The target is a HIT family protein from Candidatus Saccharibacteria bacterium, and the binder is an 82-residue minibinder.

Target sequence: MNEETIFTKIINGDIPSHKIYEDEKTYAFLDIHPLTPGHTLVVSKNPVPYIWDLPAEEYQALMATAQKLGGHLKAALHTPYVSLQVVGVDVPHTHVHLIPFSSADELRREPSSDEPNHEALATMAQKLAL

Starting binder sequence: MSKKELLFAVLIYRSAFYILQMEIKKFFGDELKEIYDKAEELREKMREVYDNNPTEEELKEVLKEADELMKETRRKIKEAQQ

Computed backbone of the complex, before any changes:
Amino acid sequence: MNEETIFTKIINGDIPSHKIYEDEKTYAFLDIHPLTPGHTLVVSKNPVPYIWDLPAEEYQALMATAQKLGGHLKAALHTPYVSLQVVGVDVPHTHVHLIPFSSADELRREPSSDEPNHEALATMAQKLAL
Amino acid sequence: MSKKELLFAVLIYRSAFYILQMEIKKFFGDELKEIYDKAEELREKMREVYDNNPTEEELKEVLKEADELMKETRRKIKEAQQ
């Protein structure tokens, strides 16, 4: 089995997060350095590092959650688009990025290295949590 | 854990302490001020470590502090709810 990660601690409730959604196989919370307002991470509860190695049932659950939350973000934030991306370079634990956006330039900007805007994240989580 | 993973974990703990501090402020006010202040001090320490080209050992040390204080903070909140 794969090693636990920082996402495992979040899923287990050992470390709080700006949680949006949880079910048996998946957990979703706000990215702390959002590219756009509402930038959400959808995480598999199985800590497999590489999404293409995820067992089929867990992959399907992950993508079902991503589809559900993508629609939810679009409706709640009134953006014309929500991008779905797999990057996975910082944490060896399968996760999907859902990024609400209006123009492609927003997807090309550099992520901020500044202190997270914690109050904005908390307000956003209250708005989006299911 | 690689250095990138350690750096990311520091960011996660900084955000996590903010969440707990807001819970303390909202539900407990000054009852848990001591632990609130400890969290504030550690968040500042973590920010300074993060911003100043830290070594892996410096990251591991501050993450150990973060993990210990996280456990203490959650215990204090749970006790106060009883």

All structures and effects below are computed, not measured: the effect of each mutation is inferred from how a structure prediction model rates the interface.

## Mutant 1: M22L

Problem: The starting design serves as the reference until a mutant is predicted to beat it. M22 lies in the binder's helix 1 and has no steady contact with the target. What happens if this flexible side chain becomes a branched leucine of similar size?

Solution: The mutation is predicted to be neutral, and the reference stays as it is. L22 does no more than graze the target's A122. Swapping one greasy side chain for another at the edge of the interface probably changes too little to matter.

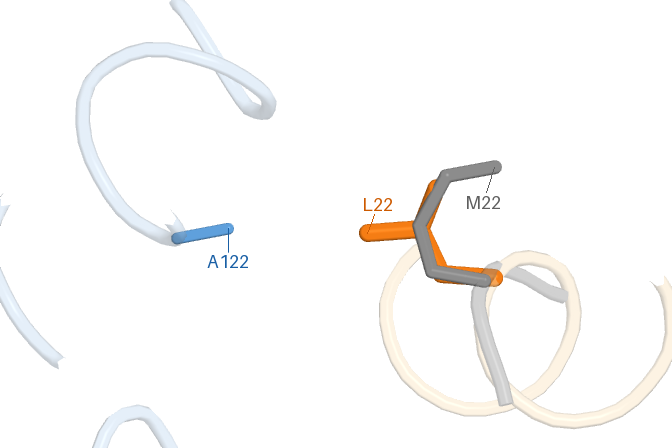
Binder mutation M22L near target residue A122, with the old side chain in gray, the new one in orange and the target in blue. In every panel, a dashed line is a polar contact in that particular model; the text follows the consensus of the predictions, so the two can differ.

## Mutant 2: R14V/A16F

Problem: In helix 1, R14 forms a salt bridge with the target's E115, while A16 rests against P16 of the target. This mutant replaces the charged residue with a small greasy one and the small residue with a large aromatic one. Does the extra hydrophobic surface make up for the lost charge?

Solution: The predicted effect is strongly negative, so the reference is kept. V14 only brushes E115 and H118, and the salt bridge is gone. F16 does reach P16, S17 and H18 on the target, but binder residue F8 loses I6 and Y13 loses its hydrogen bond to K9. Lost charge pairing and added bulk may both contribute; this mutant can't separate them.

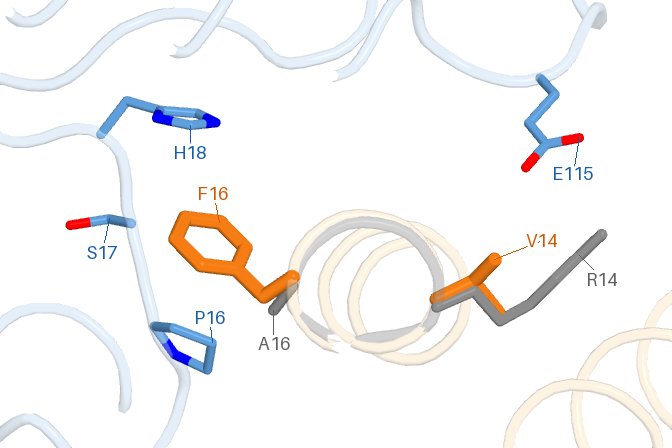
Binder mutations R14V/A16F near target residues P16, S17, H18 and E115, with the old binder laid onto the new pose.

## Mutant 3: A16E/I19F

Problem: A16 touches the target's P16, and I19, one helical turn further on, covers P16, S17 and H18. Here A16 becomes a charged glutamate and I19 a bulkier phenylalanine. Can this patch take both?

Solution: The pair is predicted to be highly deleterious, and the reference doesn't change. The model finds no placement of this mutant that can be trusted, so there are no new contacts to interpret. One possible reason is that a larger, charged side chain fits poorly beside a proline, but the share of each mutation remains unknown.

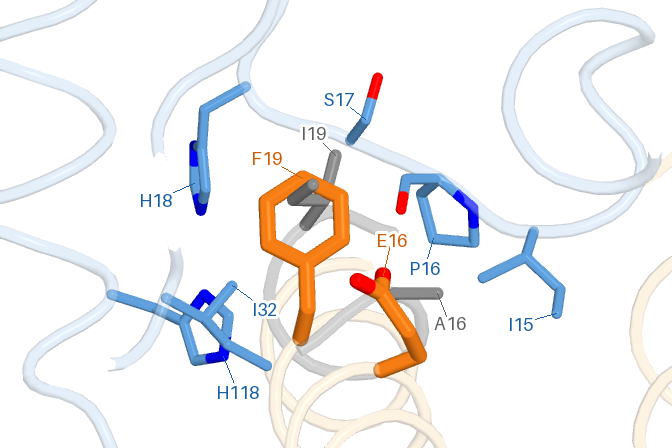
Binder mutations A16E/I19F near target residues I15, P16, S17, H18, I32 and H118.

## Mutant 4: A16L

Problem: This mutant changes position 16 alone. A16 sits against the target's P16, and leucine is larger but still hydrophobic. Is more greasy surface useful here?

Solution: The modelled interaction gets much weaker, and A16 remains in the reference. Once again the model doesn't settle on a reliable arrangement. Since leucine brings no charge, the likelier problem is size: the helix seems to run too close to the target at this point for a longer side chain.

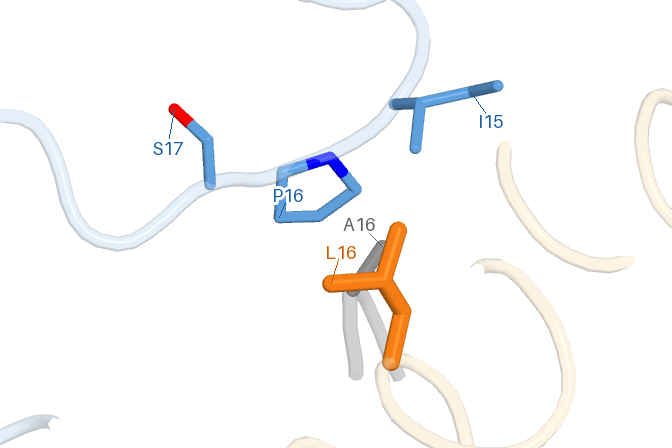
Binder mutation A16L near target residues I15, P16 and S17.

## Mutant 5: I12K/Y18N

Problem: I12 nestles against I6 and I10 of the target, and Y18 lies against H118. The mutant puts a charged lysine at 12 and a smaller, polar asparagine at 18. How much does the interface depend on the originals?

Solution: A great deal, it appears: the predicted effect is strongly negative, and the reference stands. K12 keeps I6 but loses I10, while N18 still touches H118. M22 picks up H118 and E119, yet Y13 loses its hydrogen bond to K9. A charged group among isoleucines is a plausible cause, though the two mutations were not tested apart.

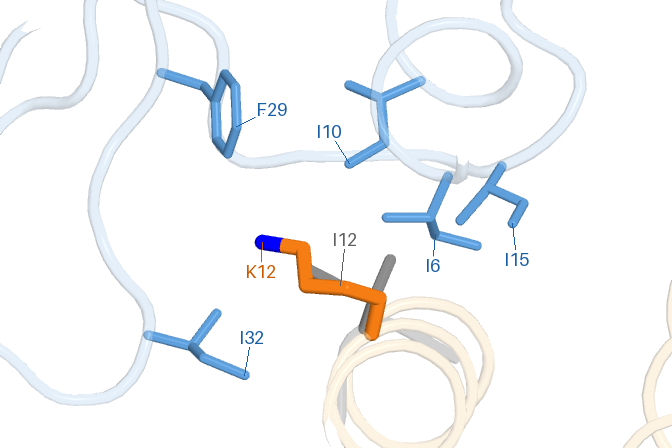
Binder mutation I12K, from the I12K/Y18N mutant, near target residues I6, I10, I15, F29 and I32.

## Mutant 6: I12V

Problem: Position 12 again, with a gentler change. Valine is hydrophobic and branched like isoleucine, but slightly smaller. Does I12 need its full size against I6 and I10?

Solution: Apparently not. The mutation is predicted to be neutral, and the reference keeps I12. V12 touches the same two target isoleucines, which suggests that greasy character matters more here than the last bit of bulk.

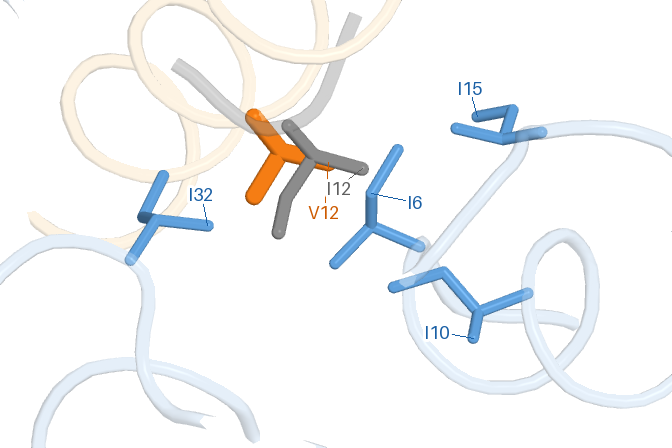
Binder mutation I12V near target residues I6, I10, I15 and I32.

## Mutant 7: Y13W

Problem: Y13 lies against I6 and I15 of the target and hydrogen-bonds to K9. Tryptophan is a larger aromatic residue without tyrosine's hydroxyl. Is the wider ring an improvement?

Solution: The mutation is predicted to be deleterious, so Y13 stays in the reference. W13 contacts I6, K9 and I15, but the hydrogen bond disappears. Nearby, F8 lets go of I6 and L20 of P16. The larger ring may crowd its neighbours.

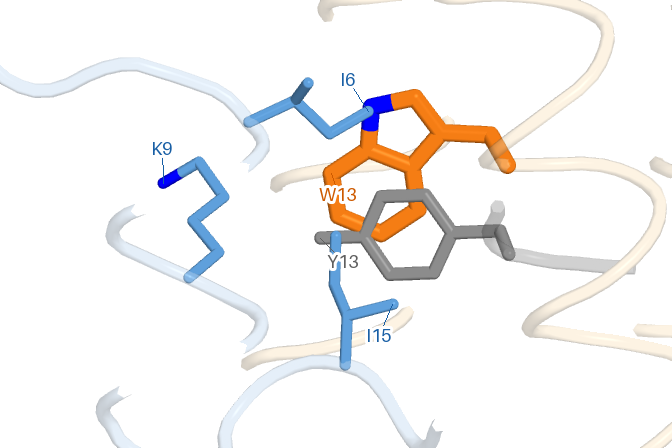
Binder mutation Y13W near target residues I6, K9 and I15.

## Mutant 8: L11I

Problem: L11 touches the target's H33 from helix 1. Isoleucine has the same number of atoms but branches closer to the backbone. Can such a small reshaping register at all?

Solution: It does: the predicted effect is positive, and L11I enters the reference. I11 itself only skims I32 and H33. Elsewhere, I19 gains H118 and M22 gains H118 and E119, while Y13 gives up its hydrogen bond to K9. The local contacts don't explain the gain; a small shift of the helix is one possibility.

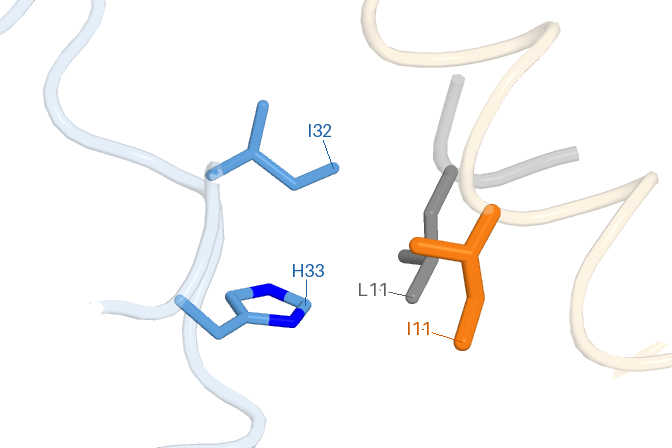
Binder mutation L11I near target residues I32 and H33.

## Mutant 9: S15A/M70H

Problem: S15 sits against the target's I32, and M70, in helix 3, covers P16. The mutant trims the serine to alanine and swaps the flexible, greasy methionine for a polar, aromatic histidine. Is a polar group at 70 a fair trade?

Solution: This mutant is predicted to be strongly deleterious, and the reference is unchanged. A15 still meets I32. H70 hydrogen-bonds to the backbone of D14 and touches D14 and I15, but the contact with P16 is lost. Y13 regains its bond to K9, while F8 loses I6. Losing the greasy cover over P16 may matter, though S15A could also play a part.

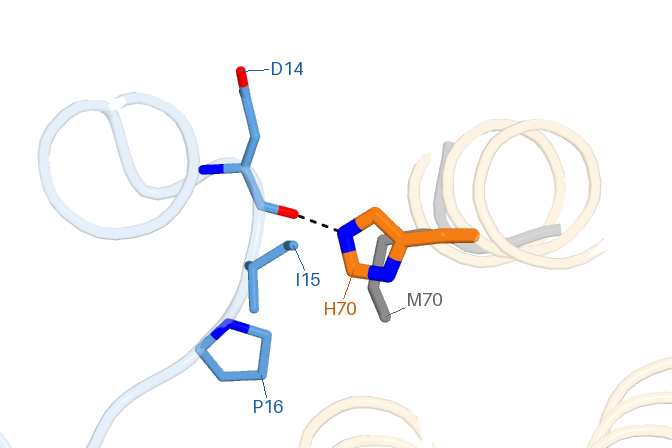
Binder mutation M70H, from the S15A/M70H mutant, near target residues D14, I15 and P16.

## Mutant 10: K38R

Problem: K38 is in helix 2 and has no steady contact with the target. Arginine keeps the positive charge in a larger head group. Does it find a partner?

Solution: No. The modelled interaction is essentially unchanged, and K38 stays. R38 has no steady target contact either, which fits the neutral result.

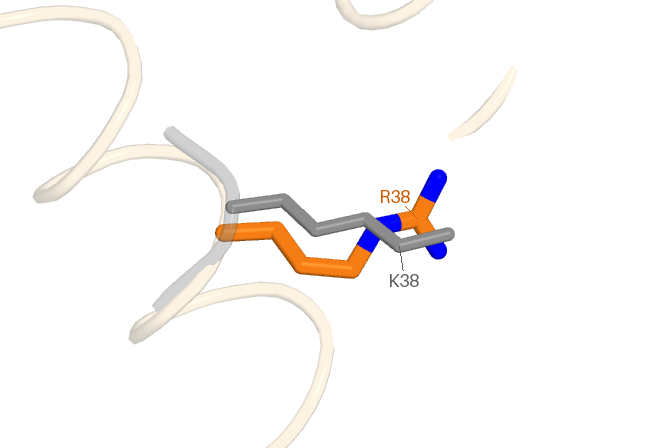
Binder mutation K38R, with no target residue close enough to be drawn.

## Mutant 11: R14E

Problem: R14 pairs with the target's E115 through a salt bridge. Glutamate reverses the charge at this position. How does the interface respond?

Solution: The modelled interaction gets weaker, and the reference retains R14. E14 now places a negative charge close to E115, which is also negative. Repulsion in place of attraction is the likely reason.

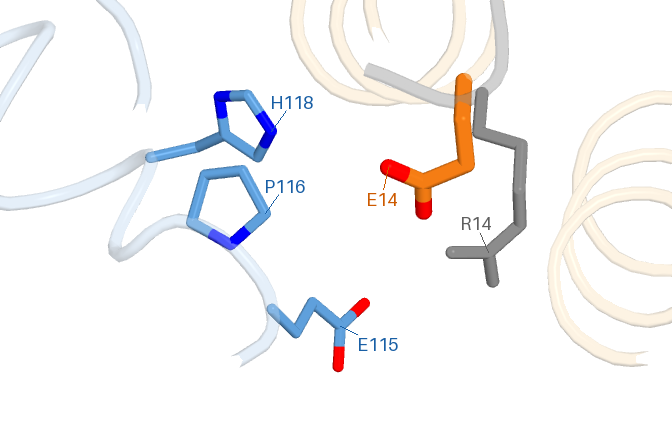
Binder mutation R14E near target residues E115, P116 and H118.

## Mutant 12: E5S

Problem: E5, near the start of helix 1, rests against the target's P92. Serine is shorter and uncharged but still polar. Does the longer side chain earn its place?

Solution: The change is predicted to be neutral, so E5 remains. S5 gives up P92 and hydrogen-bonds to the backbone of D90 instead. One modest contact seems to stand in for another.

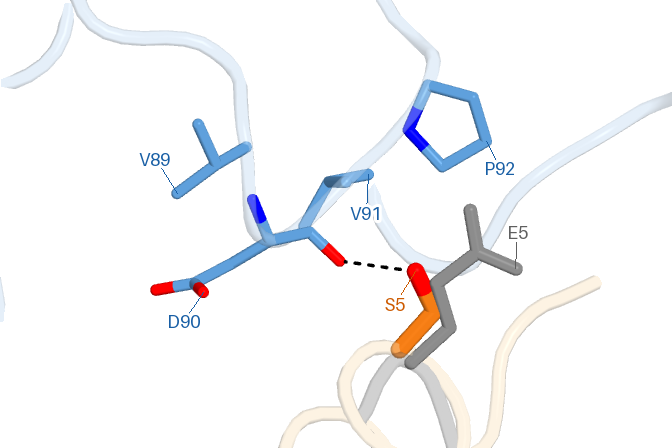
Binder mutation E5S near target residues V89, D90, V91 and P92.

## Mutant 13: Y18R/R74L

Problem: Y18 sits against the target's H118. In helix 3, R74 lies against D14 and hydrogen-bonds to the backbone of G13. The mutant places an arginine at 18 and removes the one at 74 in favour of leucine. What does this exchange do?

Solution: The pair is predicted to be beneficial, and both mutations join the reference. R18 keeps H118 and adds a salt bridge with E119, while L74 retains D14 but loses the hydrogen bond to G13. The new pairing of opposite charges is a reasonable explanation, but R74L was never tested alone.

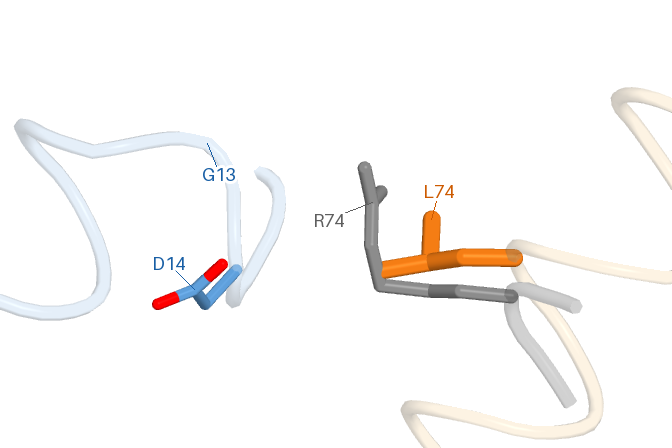
Binder mutation R74L, from the Y18R/R74L mutant, near target residues G13 and D14.

## Mutant 14: I19N

Problem: I19 covers P16, S17 and H18 of the target. Asparagine is polar and a little smaller. Must this position be greasy?

Solution: The prediction says not strictly: the effect is neutral, and I19 stays in the reference. N19 leaves all three residues and touches H118. I12 gains I15, and the backbone of S15 hydrogen-bonds to H118, though S15 loses I32. These gains may offset the losses.

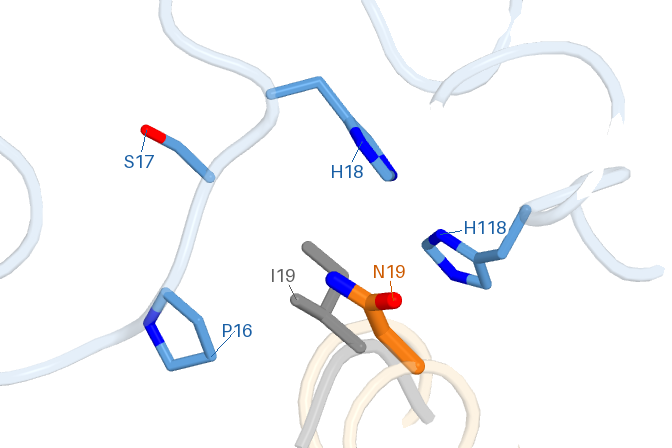
Binder mutation I19N near target residues P16, S17, H18 and H118.

## Mutant 15: A16Y

Problem: A16 still sits against P16. Tyrosine is far larger, but it brings both an aromatic ring and a hydroxyl. Could it reach something new?

Solution: It reaches plenty, yet the predicted effect is strongly negative, and A16 is kept. Y16 contacts I6, I10, I15 and I32, but the whole binder shifts. K4 now pairs with E110, E5 trades P92 for V89, and F8 loses both I6 and F7. The ring probably needs more room than the original pose offers.

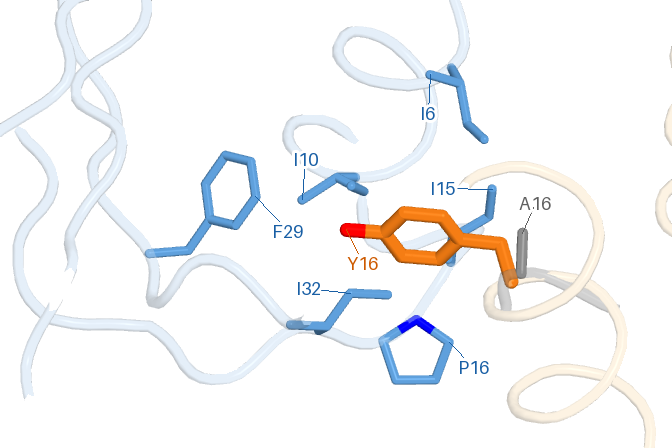
Binder mutation A16Y near target residues I6, I10, I15, P16, F29 and I32, with the old binder laid onto the new pose.

## Mutant 16: F8Y

Problem: F8 fits against I6, F7 and V91 of the target. Tyrosine adds a hydroxyl to the same ring. Is there a use for it?

Solution: The mutation is predicted to be neutral, leaving F8 in the reference. Y8 touches the same three residues, so the ring seems to do the work and the hydroxyl adds nothing visible.

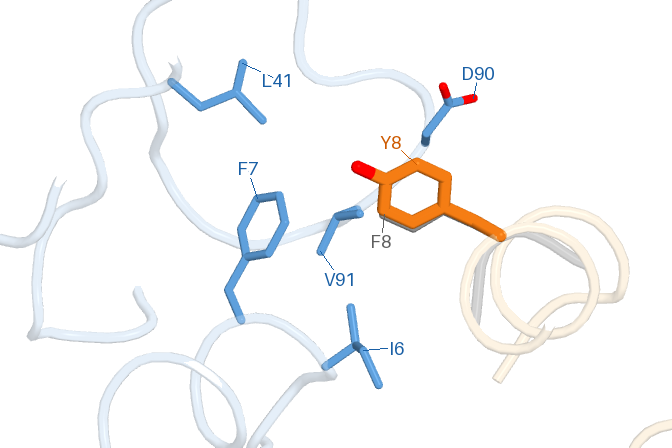
Binder mutation F8Y near target residues I6, F7, L41, D90 and V91.

## Mutant 17: A16G

Problem: The remaining direction at position 16 is smaller. Glycine strips away A16's only side-chain carbon, which touches P16, and glycine also tends to loosen helices. Which effect prevails?

Solution: The modelled interaction gets stronger, and A16G is carried forward. G16 makes only slight contact with I15 and P16, while I12 gains I10 and I15. The likely reason is that less bulk at 16 lets the neighbouring side chains settle closer.

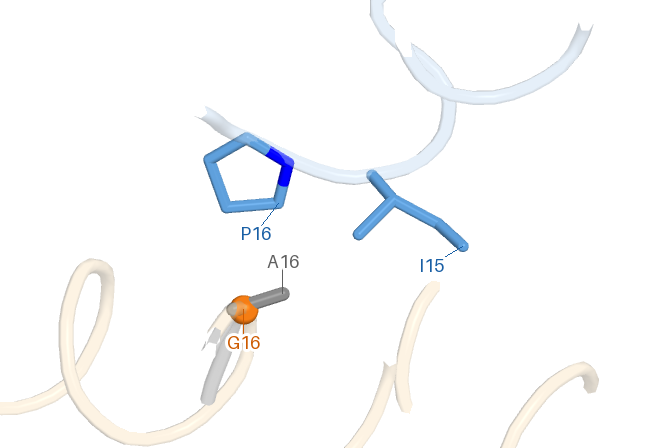
Binder mutation A16G near target residues I15 and P16.

This last reference is the best design overall, combining L11I, Y18R/R74L and A16G. It is predicted to be far better than the starting design.

Final binder sequence: MSKKELLFAVIIYRSGFRILQMEIKKFFGDELKEIYDKAEELREKMREVYDNNPTEEELKEVLKEADELMKETLRKIKEAQQ

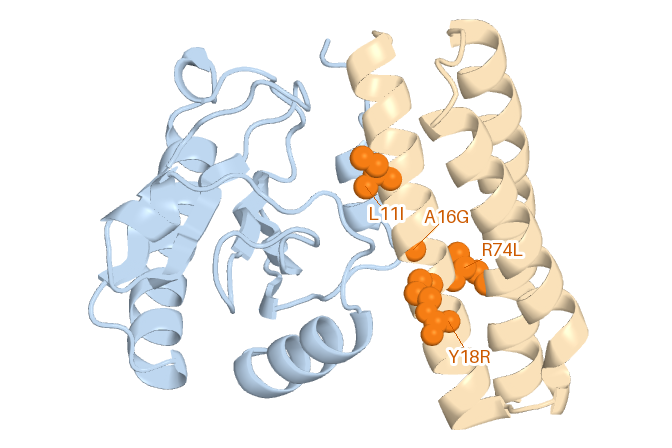
The whole final complex, with the target in pale blue, the binder in pale orange and the side chains that differ from the start as orange spheres.

## What this target wants from a binder

The predictions favor a binder whose helix 1 lies close against the target. Position 16 should be tiny: glycine is favored over alanine, and every larger residue tried there, alone or in a pair, comes out far worse. Position 12 should be greasy, to meet I6, I10 and I15; valine serves as well as isoleucine, while lysine appears only in a poor double mutant. An aromatic ring suits position 8, beside I6, F7 and V91, and at 13 tyrosine is favored over tryptophan.

Charge should complement the target's acidic patch. Arginine at 14 suits E115, and glutamate there is best avoided. Arginine at 18 can pair with E119, though its benefit is entangled with R74L. Methionine at 70 covers P16, and histidine looks risky there, with the doubt that S15A came with it. Positions 5, 19, 22 and 38 tolerate the single changes tried, so they offer room for other needs.